Side-chain changes in a minibinder against a type III secretion protein

The starting design is a 63-residue minibinder that lays two helices against a largely helical surface of a type III secretion protein from Rhodobacterales. The target sequence may represent just one domain of that protein.

Target sequence: MREFASLVAVRNRKLDRFRAAEQQAKRERFQAVKAVEEARAAVEDYRKEIMTLELDLLNEVLNTRVTVTDLTAIEHTLKEAEEKAHALMDDVRQAEDALLEAEETQRQASLDKRAAQASLNKSTEILNILKEDHKAALVQAEDAEIDAFVEVRYGRAGASR

Starting design: MLSEENRAYASRRFDQMVREAYEEAGGDEVRQRELLQEVGRDFRALLRELVIEDDAREAAAAS

A model of the two together, with the target as the first chain:
Amino acid sequence: MREFASLVAVRNRKLDRFRAAEQQAKRERFQAVKAVEEARAAVEDYRKEIMTLELDLLNEVLNTRVTVTDLTAIEHTLKEAEEKAHALMDDVRQAEDALLEAEETQRQASLDKRAAQASLNKSTEILNILKEDHKAALVQAEDAEIDAFVEVRYGRAGASR
Amino acid sequence: MLSEENRAYASRRFDQMVREAYEEAGGDEVRQRELLQEVGRDFRALLRELVIEDDAREAAAAS
Repeated sequence: MREFASLVAVRNRKLDRFRAAEQQAKRERFQAVKAVEEARAAVEDYRKEIMTLELDLLNEVLNTRVTVTDLTAIEHTLKEAEEKAHALMDDVRQAEDALLEAEETQRQASLDKRAAQASLNKSTEILNILKEDHKAALVQAEDAEIDAFVEVRYGRAGASR
Repeated sequence: MLSEENRAYASRRFDQMVREAYEEAGGDEVRQRELLQEVGRDFRALLRELVIEDDAREAAAAS
């Protein structure tokens, strides 16, 4: 009985560790979701910022003398803007990949916690059964001692009469 | 260098292309962005061709 109660205590501490791990995985997933949202917002903000960049550059060059050098400078500026947009999109992909990893980690932590809970539940049920059996055995042993005492002490007295 | 004649033509064409893009988009921001990007690409190609033609014409006249 005492050894089995120790097993239940060990399994309860194990469950606490898995509960903590699950809560940490949930927090990390939440942070990954926020990181994806921030990365996507950065892409959209940049797209709005450069929406008229090309047209503004073209309109300005048309108000001056137009040379091949001017057009090449515009193309260079536009290429740099496109490269930055691609870099921001790469950041979104990296954040999305990190979210997928966090989701898988949370899923596994939840499964581990569930298994630990089931194991603890089974052990606790067995412990309760053992406690009830022990309690019943003690009551029966006490009754048997009382019956034996009564028979020894009053059996002779009943014989006299 | 782009001649004055071709600069005036390019300016009119640019205004027309931009106006048509805004009208076609009808206020849809995503569509507007796509159409303006197309205008930019098409106009840059036209402008480069005109500048190259004018440069060649000036070089031939100088020789």

All structures and outcomes here are computed rather than measured, with each effect judged by comparing predicted interfaces.

The binder's second helix supplies much of the contact. Its Phe43, Leu47 and Val51 cover a nonpolar patch that includes target Leu58, Leu62, Val66 and Leu71. Binder Arg44 forms salt bridges with target Glu54 and Glu75, binder Arg48 also pairs with Glu75, and binder Arg33 rests against target Arg47 and Met51. From the first helix, binder Phe14 and Val18 reach target Leu55, while binder Met1 and Leu2 lie along the target loop around Val66.

1. What does G40R, in the binder's second helix, do? Predicted affinity decreases sharply, and the mutation is dropped. Binder Gly40 only grazes target Glu54, Leu55 and Leu58, and with arginine there the candidate cannot be placed reliably on the target. Glycine has no side chain, so it probably allows a close approach of the helices that a long, charged residue obstructs.

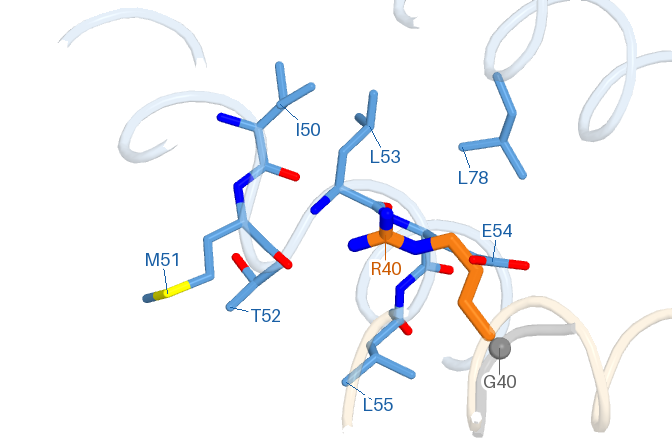
G40R is overlaid on the earlier design's pose, with the old residue in gray, the new one in orange and target residues, including Met51, Glu54 and Leu55, in blue. Each close-up shows one of several predicted models, with close polar atoms joined by dashes; a bond that most other predictions lack is treated as absent in the text.

2. How does the binder fare with V51I, farther along the same helix? Predicted binding is essentially unchanged. Binder Val51 contacts target Thr67, Val68 and Leu71, and isoleucine keeps these while reaching target Val66, but binder Leu47 loses touch with target Leu62. The gain and loss may offset each other, and valine stays.

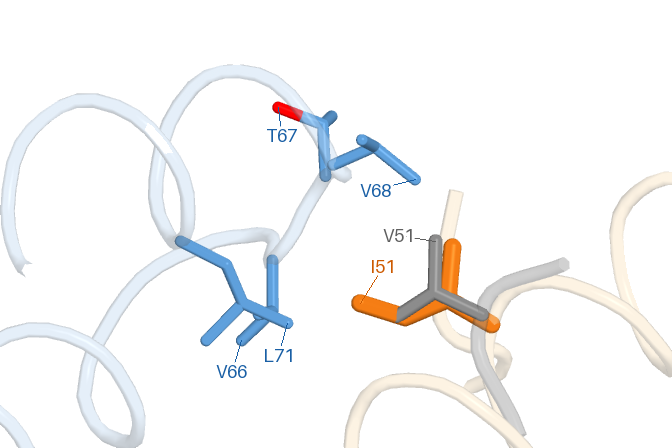
V51I is shown with target Val66, Thr67, Val68 and Leu71.

3. What follows when R41I trades a charged side chain for a nonpolar one? Affinity is expected to stay about the same. Both residues merely brush target Glu54, so isoleucine seems to find little surface to bury. The binder keeps Arg41.

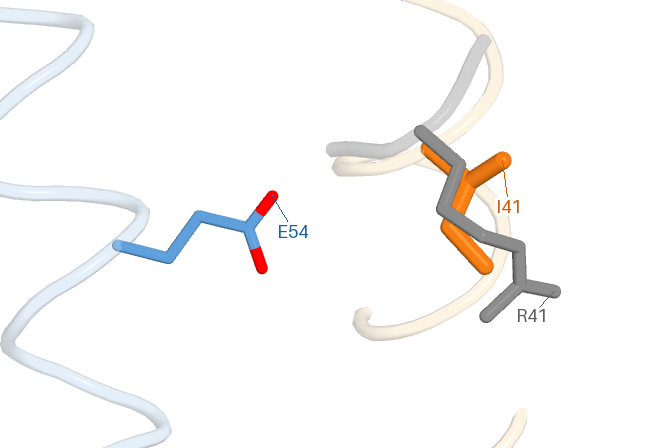
R41I is shown beside target Glu54.

4. What is the effect of R44K, which exchanges one basic residue for another? It is expected to reduce affinity greatly and is not kept. Binder Arg44 bridges target Glu54 and Glu75 while lying against target Leu58 and Leu78, whereas the lysine candidate has no dependable binding pose. Positive charge alone appears insufficient, and arginine's broad, flat end may fill this site in a way that lysine's small amino group cannot.

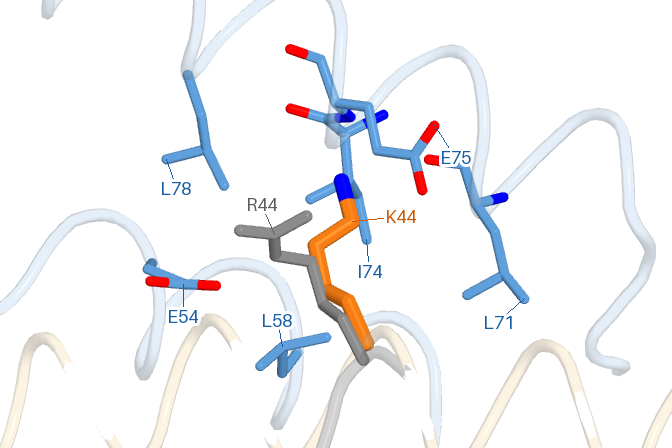
R44K is overlaid on the earlier pose among target Glu54, Leu58, Glu75 and Leu78.

5. How does G40K compare with the best design so far? Predicted binding is severely reduced, so glycine remains. Its light contact with target Glu54, Leu55 and Leu58 gives way to an uncertain placement of the whole binder. As with arginine, crowding is a plausible cause, although these candidates do not separate size from positive charge.

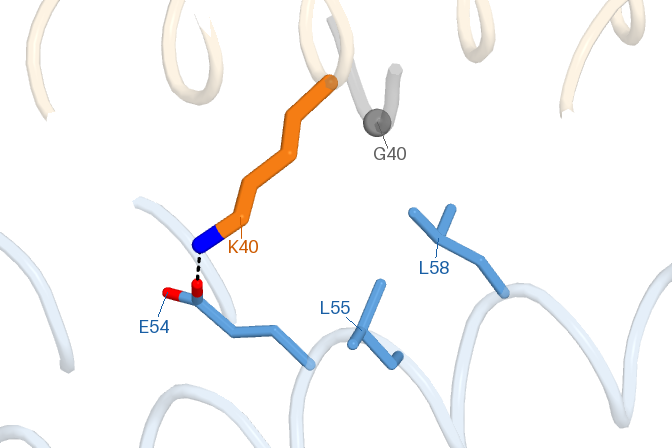
G40K is shown with target Glu54, Leu55 and Leu58.

6. What happens when L47N puts an amide on the second helix? There is a large decrease in predicted affinity, and the candidate is set aside. Binder Leu47 nestles among target Leu62, Val66 and Leu71, but with asparagine no convincing complex emerges. These nonpolar side chains offer an amide no hydrogen bonds, which probably makes it costly to bury.

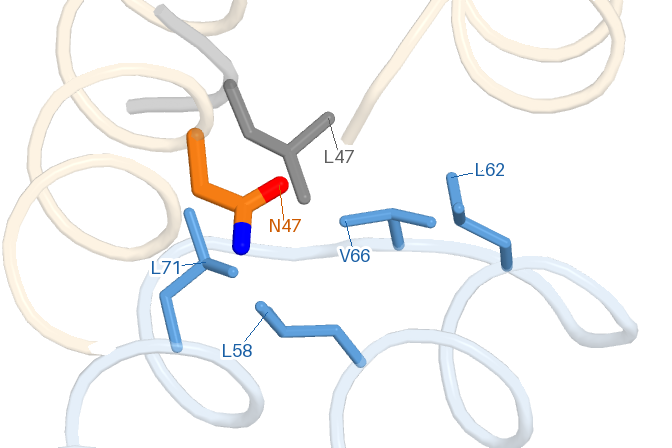
L47N is overlaid on the earlier pose near target Leu58, Leu62, Val66 and Leu71.

7. What does L2D do in the binder's N-terminal loop? Predicted affinity decreases steeply, and leucine is retained. Binder Leu2 leans on target Val66 and shares a backbone hydrogen bond with it, while the aspartate candidate finds no well-defined position. Aspartate could in principle make the same backbone bond, so the likelier problem is a charge replacing a nonpolar contact.

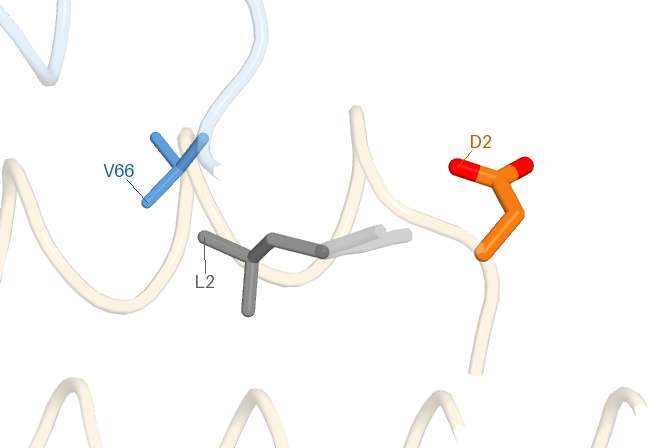
L2D is overlaid on the earlier pose next to target Val66.

8. How does the charge reversal R48E turn out? It leaves predicted binding much as it was and is not adopted. Binder Arg48 touches target Leu71, hydrogen-bonds to Thr72 and pairs with Glu75. Glutamate keeps only the Leu71 contact, and binder Phe14 parts from target Leu58. The lost polar interactions may be worth little because water competes for them.

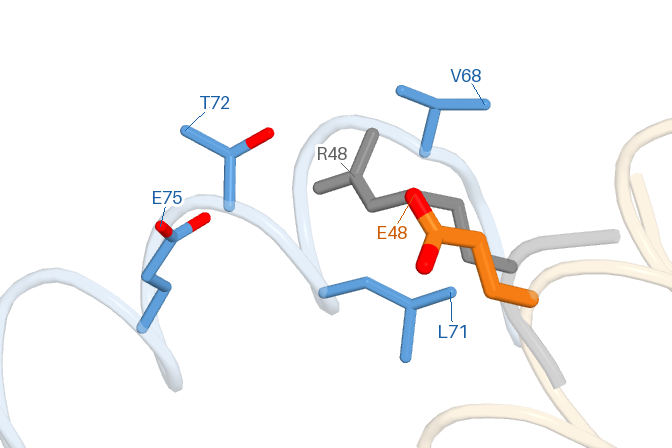
R48E is shown with target Val68, Leu71, Thr72 and Glu75.

9. What comes of shortening a second-helix amide with Q37N? No real change in affinity is expected. Glutamine and asparagine both sit at the edge of contact with target Glu54. The salt bridge from binder Arg48 to target Glu75 disappears, again at no evident cost, and the binder keeps Gln37.

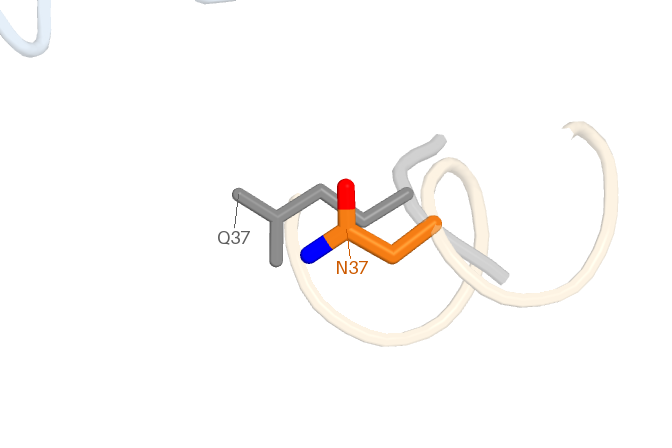
Q37N is shown with no target residue close enough to be drawn.

10. Where does L47E leave the design? Predicted binding is drastically reduced, and leucine stays. The original residue meets target Leu62, Val66 and Leu71, while the glutamate candidate lacks a trustworthy pose. Taken with the asparagine result, this suggests that the patch needs a nonpolar partner, since neutral and charged polar replacements both fare badly.

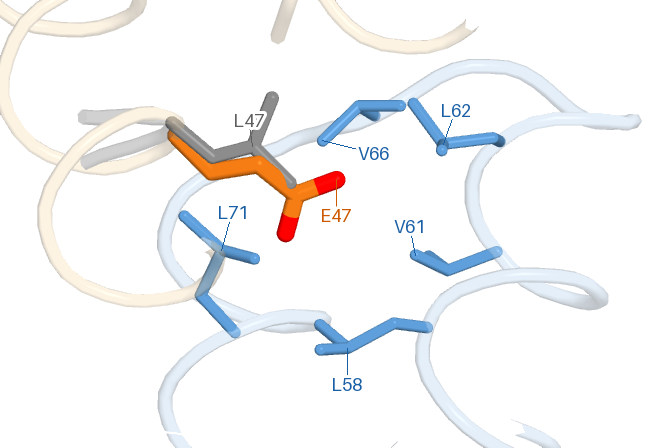
L47E is overlaid on the earlier pose among target Leu58, Val61, Leu62, Val66 and Leu71.

11. What about M1D, at the very start of the binder? Predicted affinity holds roughly steady, and the mutation is not carried forward. Binder Met1 contacts target Arg65 and Thr67; aspartate retains only Arg65, while binder Arg44 gains packing against target Glu75. The chain end is probably exposed enough to accept a charge that the neighboring position does not.

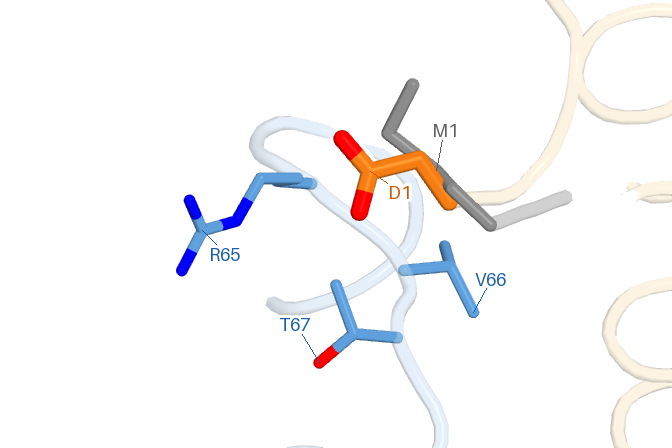
M1D is shown with target Arg65, Val66 and Thr67.

12. What results when F43R replaces an aromatic ring on the second helix? The mutation is expected to reduce affinity substantially and is discarded. Binder Phe43 covers target Leu58 and Leu62, and with arginine the arrangement of the complex becomes uncertain. Exchanging a hydrophobic ring for a charge beside these leucines is the likely cause.

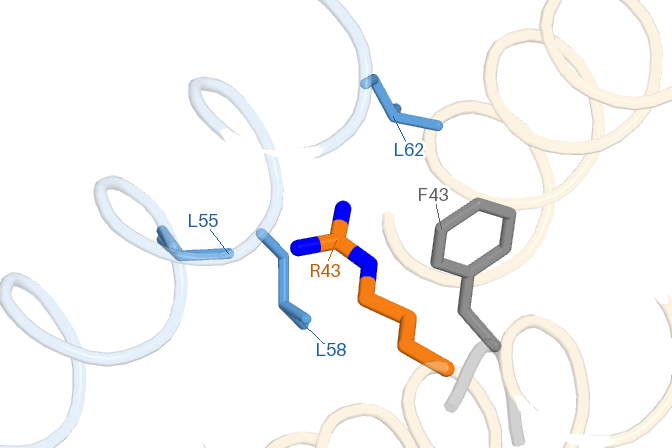
F43R is shown with target Leu55, Leu58 and Leu62.

13. How does R33L, early in the second helix, affect the binder? Predicted affinity increases, and this candidate becomes the best design so far. Binder Arg33 lies against target Arg47 and Met51, whereas leucine contacts only Met51, which binder Leu36 and Gln37 now touch as well. In exchange, binder Leu36 leaves target Leu55, binder Leu47 leaves target Leu62, and binder Arg48 loses its salt bridge to target Glu75. The benefit may come from removing a positive charge beside target Arg47 and gathering nonpolar surface around the methionine.

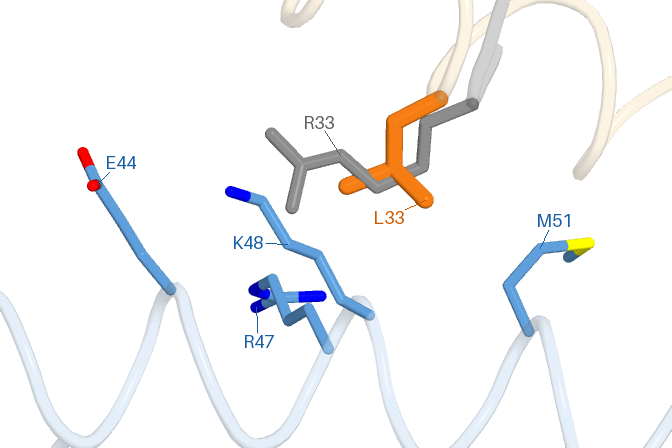
R33L is shown with target Glu44, Arg47, Lys48 and Met51.

14. With binder Leu33 in place, what does R48Q do? Predicted binding is about the same, so arginine is retained. In the best design so far, binder Arg48 simply rests on target Leu71, and glutamine hardly reaches that residue. As with glutamate earlier, the position seems to contribute little.

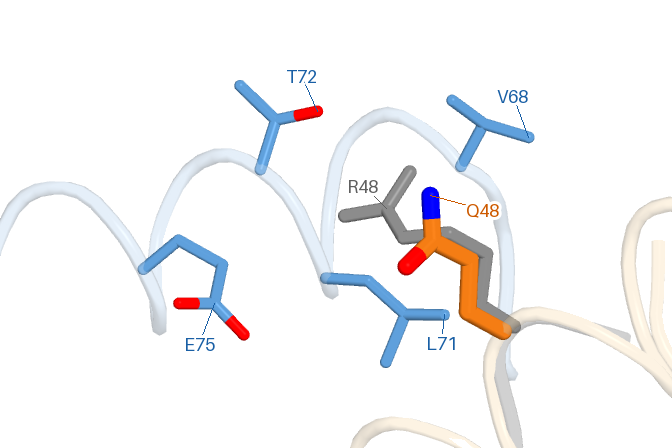
R48Q is shown with target Val68, Leu71, Thr72 and Glu75.

15. What happens when R44F puts an aromatic ring midway along the second helix? It is expected to enhance affinity and joins R33L in the best design so far. Binder Arg44 pairs with target Glu54 and Glu75 and contacts Leu58 and Leu78. Phenylalanine gives up the salt bridges and settles among target Leu57, Leu58, Ile74 and Leu78. The binder also shifts: its Phe14 gains target Met51 and Glu54, its Met1 moves from target Thr67 to Thr64, and its Leu2 loses both packing and the backbone bond with target Val66. Given the lysine result, this site seems to reward a broad, flat side chain more than a charge, though the shift may contribute too.

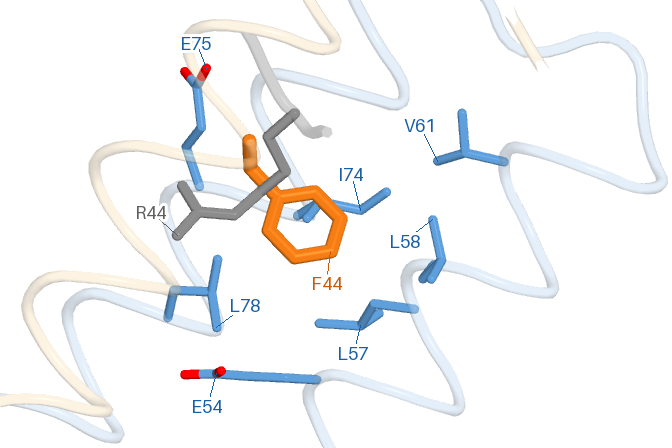
R44F is shown amid target Glu54, Leu57, Leu58, Ile74, Glu75 and Leu78.

16. How does the design carrying R33L and R44F respond to Y22N in the first helix? Predicted affinity scarcely moves, and tyrosine stays. Binder Tyr22 hydrogen-bonds to target Arg47, while asparagine makes no lasting contact. Elsewhere, binder Leu36 gains target Glu54 and binder Arg48 loses target Leu71. The tyrosine's hydrogen bond appears dispensable.

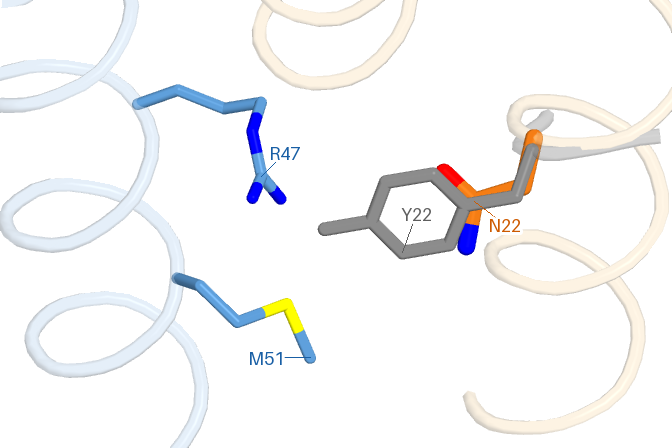
Y22N is shown with target Arg47 and Met51.

17. What does enlarging a first-helix ring with F14W bring? Predicted binding is effectively unchanged, and the candidate is passed over. Binder Phe14 contacts target Met51, Glu54, Leu55 and Leu58, and tryptophan keeps all but Met51. That methionine also loses binder Val18 and picks up binder Tyr22. The larger ring seems to fit by redistributing contacts, with no net benefit.

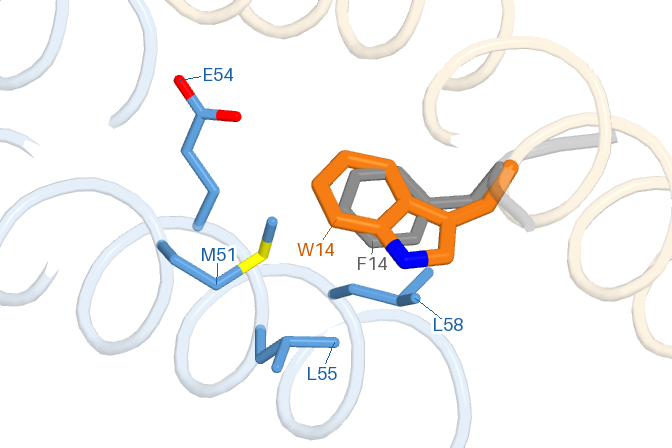
F14W is shown with target Met51, Glu54, Leu55 and Leu58.

18. What is the effect of adding a hydroxyl with F44Y? Affinity is predicted to remain similar, and phenylalanine is kept. Tyrosine still contacts target Ile74 and Leu78, but trades Leu57 and Leu58 for Leu71 and Glu75, hydrogen-bonding to the latter. Among other adjustments, the backbone of binder Gly40 bonds to target Glu54, while binder Arg48 loses its polar links to target Thr72 and Glu75. Either ring appears to suit the site, with the new bonds perhaps just balancing what is lost.

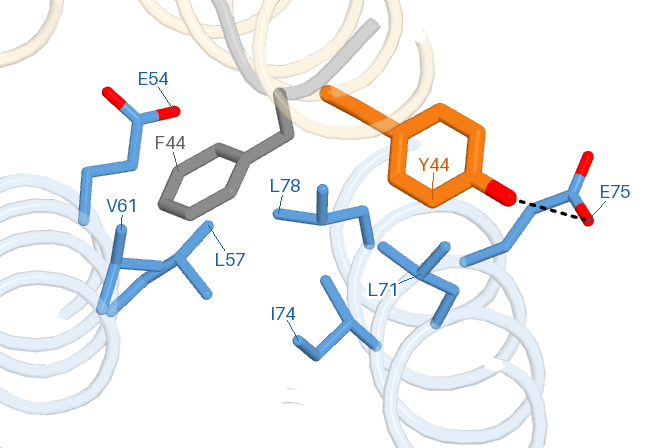
F44Y is shown with target Leu57, Leu71, Ile74, Glu75 and Leu78.

19. How does R41H, on the second helix, fare? It makes little difference to predicted affinity and is not adopted. In the shifted pose, binder Arg41 forms a salt bridge with target Glu82, whereas histidine has no persistent partner. This agrees with the earlier isoleucine result and suggests that the bridge adds little.

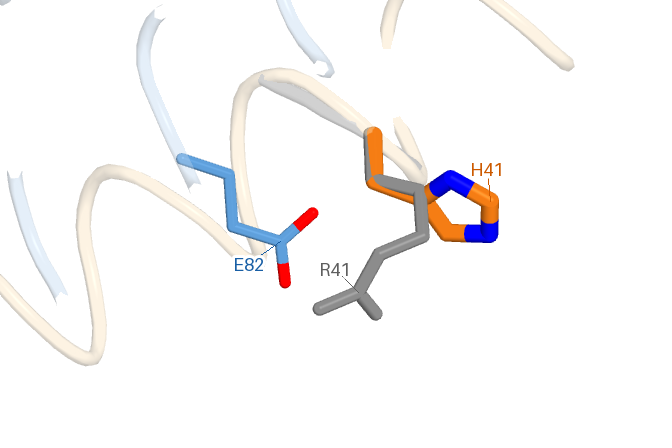
R41H is shown beside target Glu82.

The best design overall carries R33L and R44F. Its predicted binding is greatly improved over the start, and its interface is modelled with confidence.

Final design: MLSEENRAYASRRFDQMVREAYEEAGGDEVRQLELLQEVGRDFFALLRELVIEDDAREAAAAS

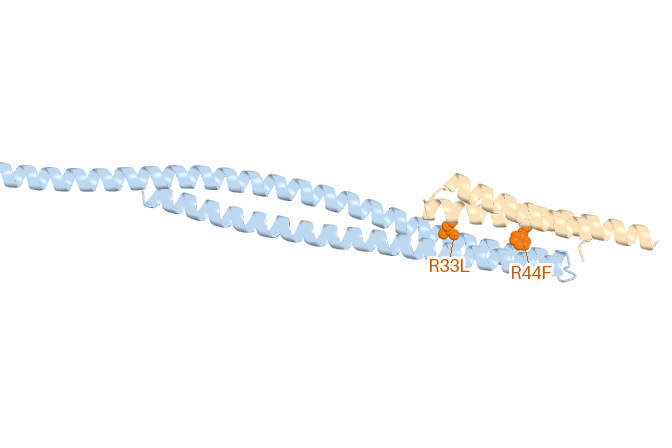
The final complex is shown with the target in pale blue, the binder in pale orange and the side chains changed by R33L and R44F as orange spheres.

Against this target, the predictions favor a largely nonpolar face on the binder's second helix. Position 44 does best with an aromatic ring, phenylalanine or tyrosine, against target Ile74 and Leu78. Position 33 prefers leucine to arginine, and in the final pose that leucine lies among target Val43, Tyr46, Arg47, Ile50, Ala85 and Met89. Binder Phe43 and Leu47 extend this face, ending up on target Leu58 and Val61 respectively, and position 14 on the first helix accepts either phenylalanine or tryptophan.

The predictions disfavor long, basic residues in place of binder Gly40, lysine at 44, arginine at 43, polar residues at 47 and aspartate at 2, although all of these are tested only before the pose shifts. Binder positions 1, 22, 37, 41, 48 and 51 tolerate the replacements tried, even where a salt bridge or hydrogen bond is lost. Overall, predicted affinity appears to depend more on covering the target's hydrophobic surface with well-fitting side chains than on pairing with its charges.